# Editing an antibody Fv against SdhE

The target is the FAD assembly factor SdhE from Granulosicoccus. Its site spans helices and loops, with lysine and arginine side chains beside hydrophobic ones.

Target sequence: MNVEAEKLSKLRWRCRRGMRELDQAMRAYLDDHYVAASADEQALFEELQDLQDPDLFKLISGKAKEARYQIILDKMSFTLASRT

Starting Fv: VH: EVKLHQSGAELVNPGASVKISCKAPGYTITNQFMEWVKQRPGHGLEWIGEIISVFNYINYNEKFKDKATFTADTSSNTAYMQLSSLTSDDSAVYYCAKGIYPYWGQGTTVTVSS VL: DIELTQSPSSMYASLGERVTITCKASQDIAGNLNWFQQKPGKSPKTLIYHANKLEDGVPSRFSGSGSGQDYSLIISSLEFEDMGIYYCLQSSLTPDTFGGGTKLELK

This is the structural model for those sequences.
Amino acid sequence: MNVEAEKLSKLRWRCRRGMRELDQAMRAYLDDHYVAASADEQALFEELQDLQDPDLFKLISGKAKEARYQIILDKMSFTLASRT
Amino acid sequence: EVKLHQSGAELVNPGASVKISCKAPGYTITNQFMEWVKQRPGHGLEWIGEIISVFNYINYNEKFKDKATFTADTSSNTAYMQLSSLTSDDSAVYYCAKGIYPYWGQGTTVTVSS
Amino acid sequence: DIELTQSPSSMYASLGERVTITCKASQDIAGNLNWFQQKPGKSPKTLIYHANKLEDGVPSRFSGSGSGQDYSLIISSLEFEDMGIYYCLQSSLTPDTFGGGTKLELK
Repeated sequence: MNVEAEKLSKLRWRCRRGMRELDQAMRAYLDDHYVAASADEQALFEELQDLQDPDLFKLISGKAKEARYQIILDKMSFTLASRT
Repeated sequence: EVKLHQSGAELVNPGASVKISCKAPGYTITNQFMEWVKQRPGHGLEWIGEIISVFNYINYNEKFKDKATFTADTSSNTAYMQLSSLTSDDSAVYYCAKGIYPYWGQGTTVTVSS
Repeated sequence: DIELTQSPSSMYASLGERVTITCKASQDIAGNLNWFQQKPGKSPKTLIYHANKLEDGVPSRFSGSGSGQDYSLIISSLEFEDMGIYYCLQSSLTPDTFGGGTKLELK
């Protein structure tokens, strides 16, 4: 049974959220970092995918900060919210 | 200097609609969060919702999703909020603000006559 | 929705006094809290963002502190221009929500 392959396929499908910038950030992390990440970090990424799009986008854009996700958000390299 | 400039005050009849504009000279507002906020005398502040126009992203507060409609025009760099089916409860000052709220518009007073 | 409870709802203070205003969230908001000031007839002016970061152009007598559910705005030495209403705002979870405000008046 290809449970891990099916899991990765589902995670990749869930990276498609309908916003180009979200899709790119989520896909980049999954492609470049997820498999090599610790189990704890993998669980945090899956937690991010379970957020509603508005709350996910708050974190990815930098509008909201949450320290425990920062290791993942730094690897996404996406910042939209500007103070100037 | 005002970073966000809103359209002027409105005096309208019950049941009518009003469209408030919000514009920023000097930076692109349609590719960033634009927040909309309602303030009634004695009732504090309520978040109406937010838009990022070029991403086709709109998030309404459930309380306002049948009242407010957000649009934007990239060519004029202007965001809009339309309020429909106005009642006396809609009489308020309405603000636009940039995400994380570094800048607020000057406010647009809407008065619904009886 | 996250509820923000500000205390006190109003207060009097003297020039030069240290003023503390509190905001309690109904759940952990991870420091995603802004403080803003509103004077009569004026639009809001943000003072503090992300719990403790001072907005550009805001006097250094203003500071913010707190974490989790409990946050404070501090004015180290009250000046006449500081009279007005102070609000907290959270942007941790949708919908954004506001505290009920604290009216600060000169004694």

Binder residues are marked HC (heavy chain) or LC (light chain), and unmarked residues belong to the target. Numbering is sequential along each chain. All structures and outcomes are computational predictions, untested by experiment. Each trial edits the template, the best design so far.

## Contacts around P54, K63 and R83

Following HC N31D and LC T94S in trial 1, the Fv is predicted to bind less tightly. In the template, HC N31 grazes L80, while LC T94 rests on P54 and hydrogen-bonds to D55 through its backbone. Serine lacks a methyl group that may help this packing, but the variant cannot be placed reliably, so the cause is unresolved.

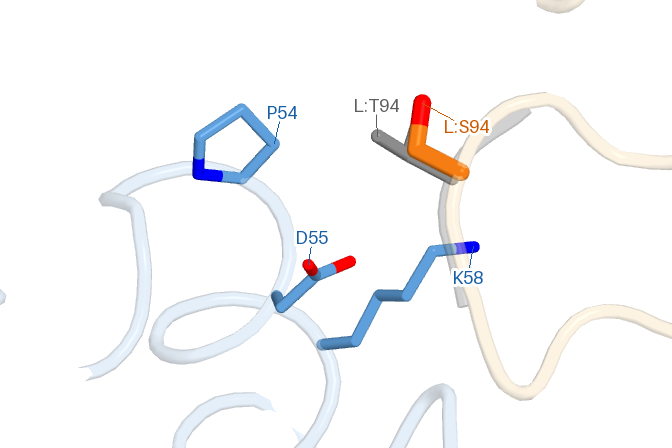
LC T94S is overlaid on the template pose near P54, D55 and K58, with the old side chain gray, the new one orange and target residues blue. The close-ups each come from a single predicted structure, whose polar contacts are dashed; the text follows the consensus of the predictions, so the two can differ.

If the template receives HC E35R and HC Y57D in trial 2, it is expected to bind far less strongly. HC E35 forms a salt bridge with K63, and HC Y57 lies against M19. No dependable pose emerges, but arginine facing lysine and aspartate facing methionine are both plausible mismatches.

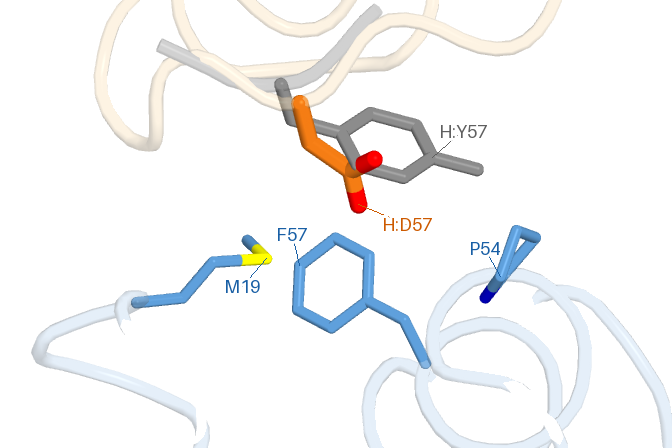
HC Y57D is overlaid on the template pose near M19, P54 and F57.

In trial 3, HC K98T with HC I100Q is a predicted loss for binding. HC K98 hydrogen-bonds to the backbone of S82 and T84, which the shorter threonine does not reach. HC Q100 keeps the isoleucine's contacts and adds hydrogen bonds to R83 and the G62 backbone, apparently without compensating.

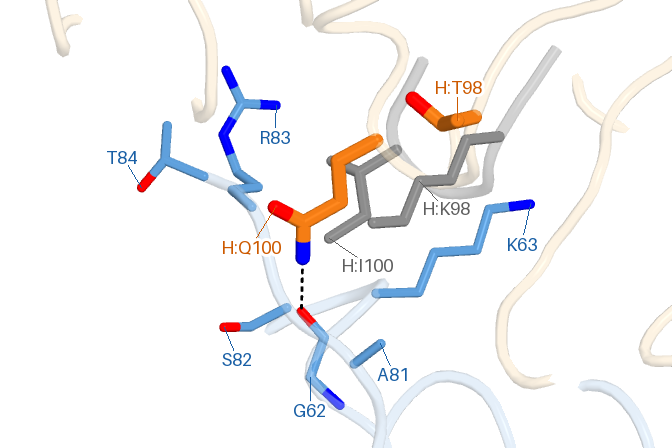
HC I100Q and HC K98T are shown with G62, K63 and A81 through T84.

Following HC E50W, HC F55Q and LC E55Y in trial 4, modelled binding is weaker. Two salt bridges disappear, from HC E50 to K63 and from LC E55 to R83. HC F55 covers M19, E21, F57 and L80, whereas glutamine meets only E21. Lost charge pairing and lost hydrophobic cover could both contribute.

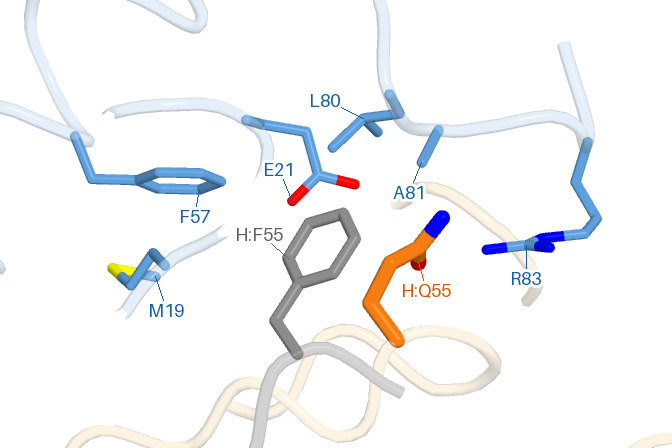
HC F55Q is shown with M19, E21, F57 and L80.

## LC CDR3 and the surface around K58

If HC T28D and LC T94D are introduced in trial 5, the Fv is predicted to bind less strongly. HC position 28 makes no steady contact in either form. LC D94 gives up the threonine's contacts with P54 and D55 and only brushes K58, perhaps because a carboxylate is unwelcome near D55. The starting design remains the template.

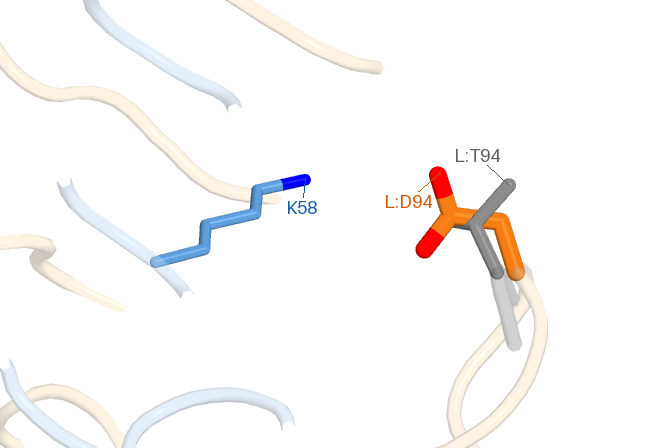
LC T94D is shown with K58, the old binder overlaid on the new pose.

In trial 6, the combination of LC A30S, LC S91G and LC P95G is a large predicted gain and becomes the template. All three new residues touch the target only lightly, and the backbone hydrogen bond from LC S91 to K58 is lost. Elsewhere, K58 gains a salt bridge with HC E50 and packing from HC F33, while HC F33 and HC F55 leave L80. The glycines may let LC CDR3 relax and the Fv settle differently, although no edit is isolated.

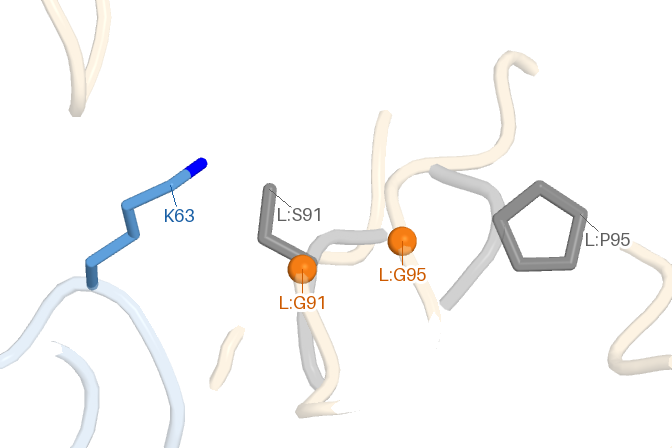
LC S91G and LC P95G are shown with K63, the old binder overlaid on the new pose.

## The basic residues K58, K63 and R83

Following HC F33Y and HC E50N in trial 7, the Fv is expected to bind far less tightly. The tyrosine retains packing against F57, K58 and K63 and adds a hydrogen bond to the P54 backbone. Neutral HC N50, however, loses the salt bridges to both lysines, which is the likelier cause.

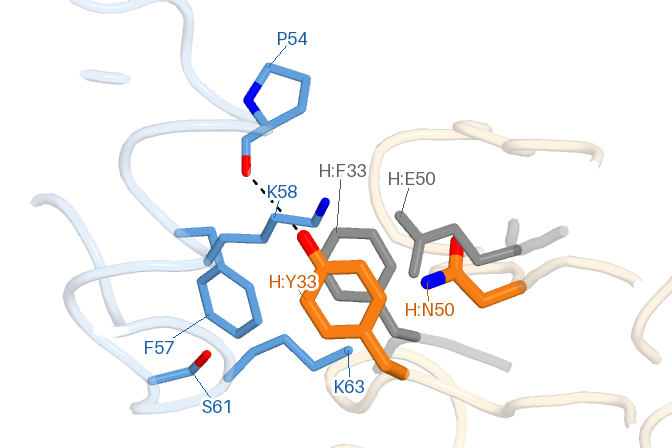
HC F33Y and HC E50N are shown with P54, F57, K58 and K63.

If the template takes HC Y57F and HC P102R in trial 8, it is predicted to bind about as strongly. HC F57 still lies on P54, suggesting that the hydroxyl matters little here. HC R102 keeps the proline's contact with R83 and hydrogen-bonds to its backbone, but the neighboring positive charges may cancel any benefit. Neither edit is kept.

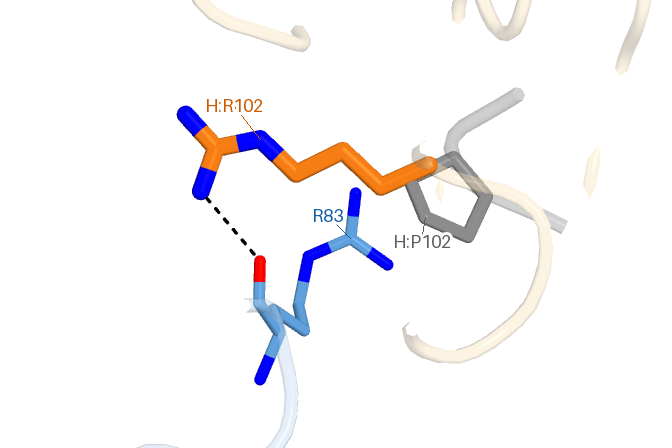
HC P102R is shown with R83.

In trial 9, HC E50I with LC G91N and LC L93Q is a large computed loss. The pose changes, and HC I50 touches K63 but cannot pair with either lysine's charge. LC L93 contacts D55, K58, L59, A64 and E66, whereas glutamine holds none steadily. A new hydrogen bond from LC N91 to the K63 backbone appears insufficient to compensate.

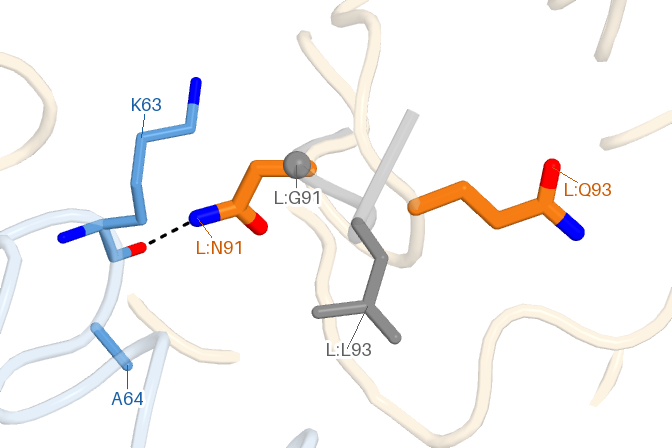
LC L93Q and LC G91N are shown with K63 and A64, the old binder overlaid on the new pose.

## Packing around M19, F57 and L59

Following HC F33L and HC F55L in trial 10, the Fv is predicted to bind more tightly, and both edits enter the template. HC L33 preserves contact with F57, K58 and K63. HC L55 keeps M19, D53 and F57, exchanging L22 and P54 for G18. The HC G99 backbone gains a hydrogen bond to K63, although HC E50 loses its salt bridge there. Leucine may fit more comfortably while remaining hydrophobic, but the two contributions cannot be separated.

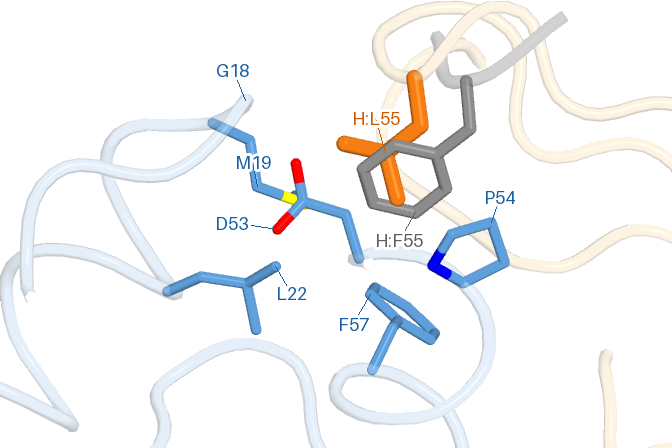
HC F55L is shown with G18, M19, L22, D53, P54 and F57.

If HC N31D, LC G91P and LC L93S are made in trial 11, binding is expected to be far weaker. HC N31 hydrogen-bonds to E21, whereas aspartate confronts it with a like charge. The small LC S93 surrenders most of the leucine's packing along D55, K58 and L59. LC P91 contacts K63 but may stiffen the loop unfavorably.

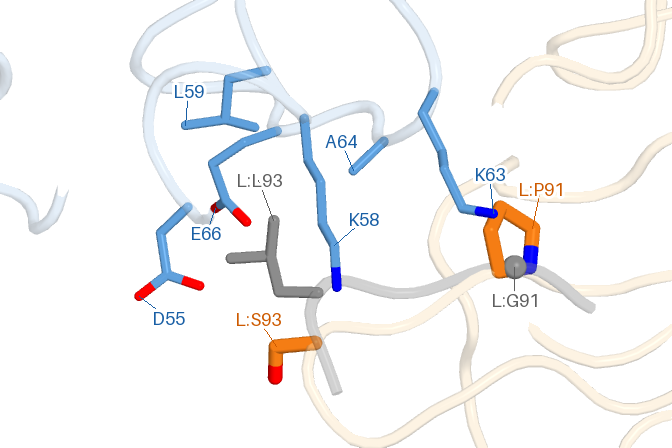
LC L93S and LC G91P are shown with D55, K58, L59 and K63.

In trial 12, HC L55A with HC Y103R is a large predicted loss. Alanine meets only P54, abandoning the leucine's contacts with G18, M19, D53 and F57. HC Y103 merely skims R83, and its replacement finds no steady partner. Lost packing is the simplest explanation, though the arginine may contribute.

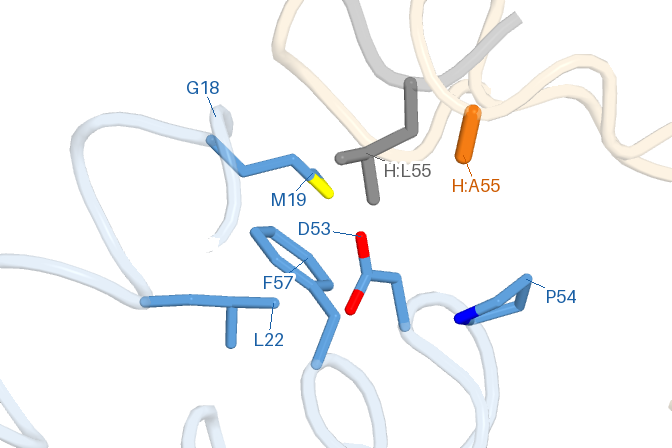
HC L55A is shown with G18, M19, D53, P54 and F57.

## HC CDR2 and the target loop around K65

Following HC V54Y, HC P102I and LC N32I in trial 13, modelled binding is far weaker. HC Y54 stays on M19 and adds a hydrogen bond to the G18 backbone, but neighboring HC L55 loses G18 and F57. HC I102 remains against R83. LC I32 retains packing on A64 and K65 but loses the asparagine's hydrogen bond to the K65 backbone. Either that bond or the disturbed HC L55 could explain the result.

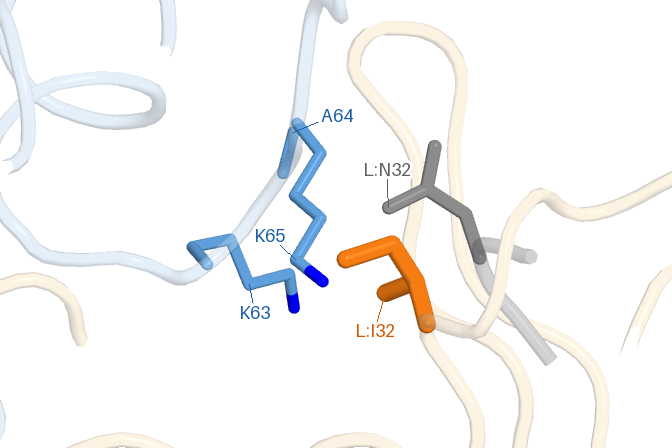
LC N32I is shown with K63, A64 and K65.

If the template receives HC Y57E, LC S30D and LC Y49W in trial 14, it is predicted to bind far less strongly. HC E57 keeps P54 but loses the tyrosine's packing and hydrogen bond with K58, forming no salt bridge in return. LC D30 gains a hydrogen bond to the A67 backbone, and LC W49 stays on R83. HC L33 also leaves K58, so poorer cover of this lysine is a plausible cause.

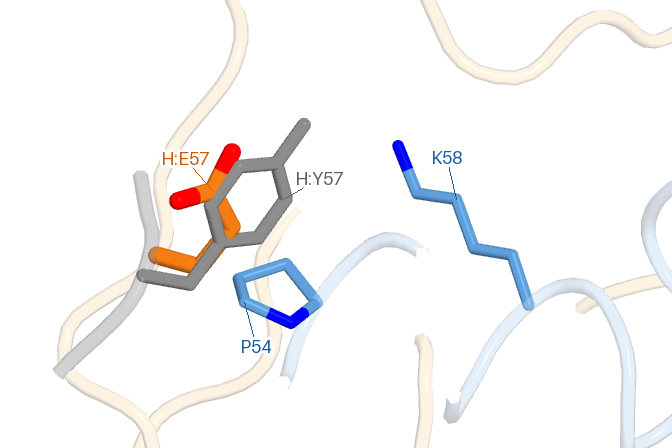
HC Y57E is shown with P54 and K58.

In trial 15, LC S92R with LC L93I is about neutral for predicted binding and is not kept. Isoleucine reproduces the leucine's contacts with D55, K58 and L59. LC R92 trades a backbone hydrogen bond to K58 for a salt bridge with E66, possibly an even exchange.

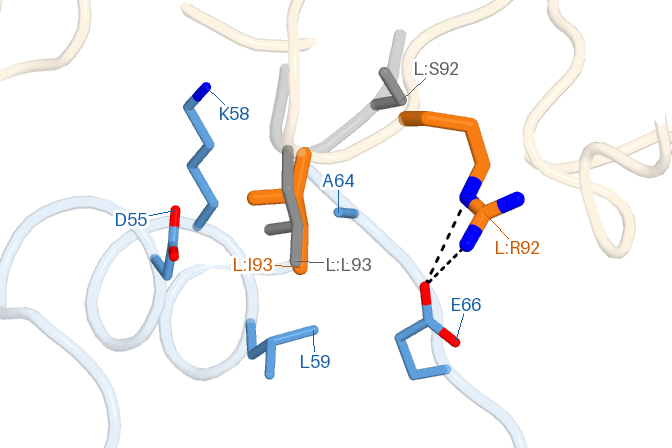
LC L93I and LC S92R are shown with D55, K58, L59 and E66.

## The whole interface

The best design comes from trial 10 and carries HC F33L, HC F55L, LC A30S, LC S91G and LC P95G. It is predicted to bind far better than the start, with a confidently modelled interface.

Final Fv: VH: EVKLHQSGAELVNPGASVKISCKAPGYTITNQLMEWVKQRPGHGLEWIGEIISVLNYINYNEKFKDKATFTADTSSNTAYMQLSSLTSDDSAVYYCAKGIYPYWGQGTTVTVSS VL: DIELTQSPSSMYASLGERVTITCKASQDISGNLNWFQQKPGKSPKTLIYHANKLEDGVPSRFSGSGSGQDYSLIISSLEFEDMGIYYCLQGSLTGDTFGGGTKLELK

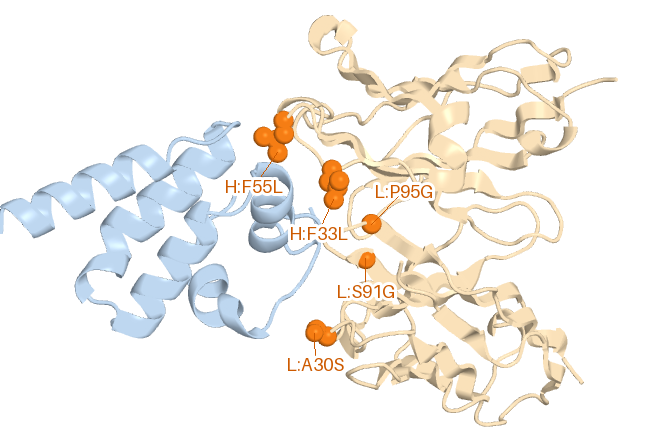
The final complex shows the target in pale blue, the binder in pale orange and side chains that differ from the start as orange spheres.

The predictions favor acidic partners for the target's basic residues: HC E50 for K58, HC E35 and LC D96 for K63, and LC E55 for R83. They also favor medium-sized hydrophobic side chains, with leucines at HC 33 and HC 55 against F57 and leucine or isoleucine at LC 93 against L59. An aromatic ring suits HC 57, hydrogen-bonding asparagines suit HC 31 and LC 32, and HC K98 reaches the target's terminal backbone. Glycines at LC 91 and LC 95 accompany the largest gain.

Because every trial combines edits, these preferences are inferred. The predictions argue against removing the acidic partners, placing acids at HC 31, HC 57 or LC 94, and making HC 55 or LC 93 very small or polar. They do not favor gaining a hydrogen bond at the cost of established packing or charge pairs.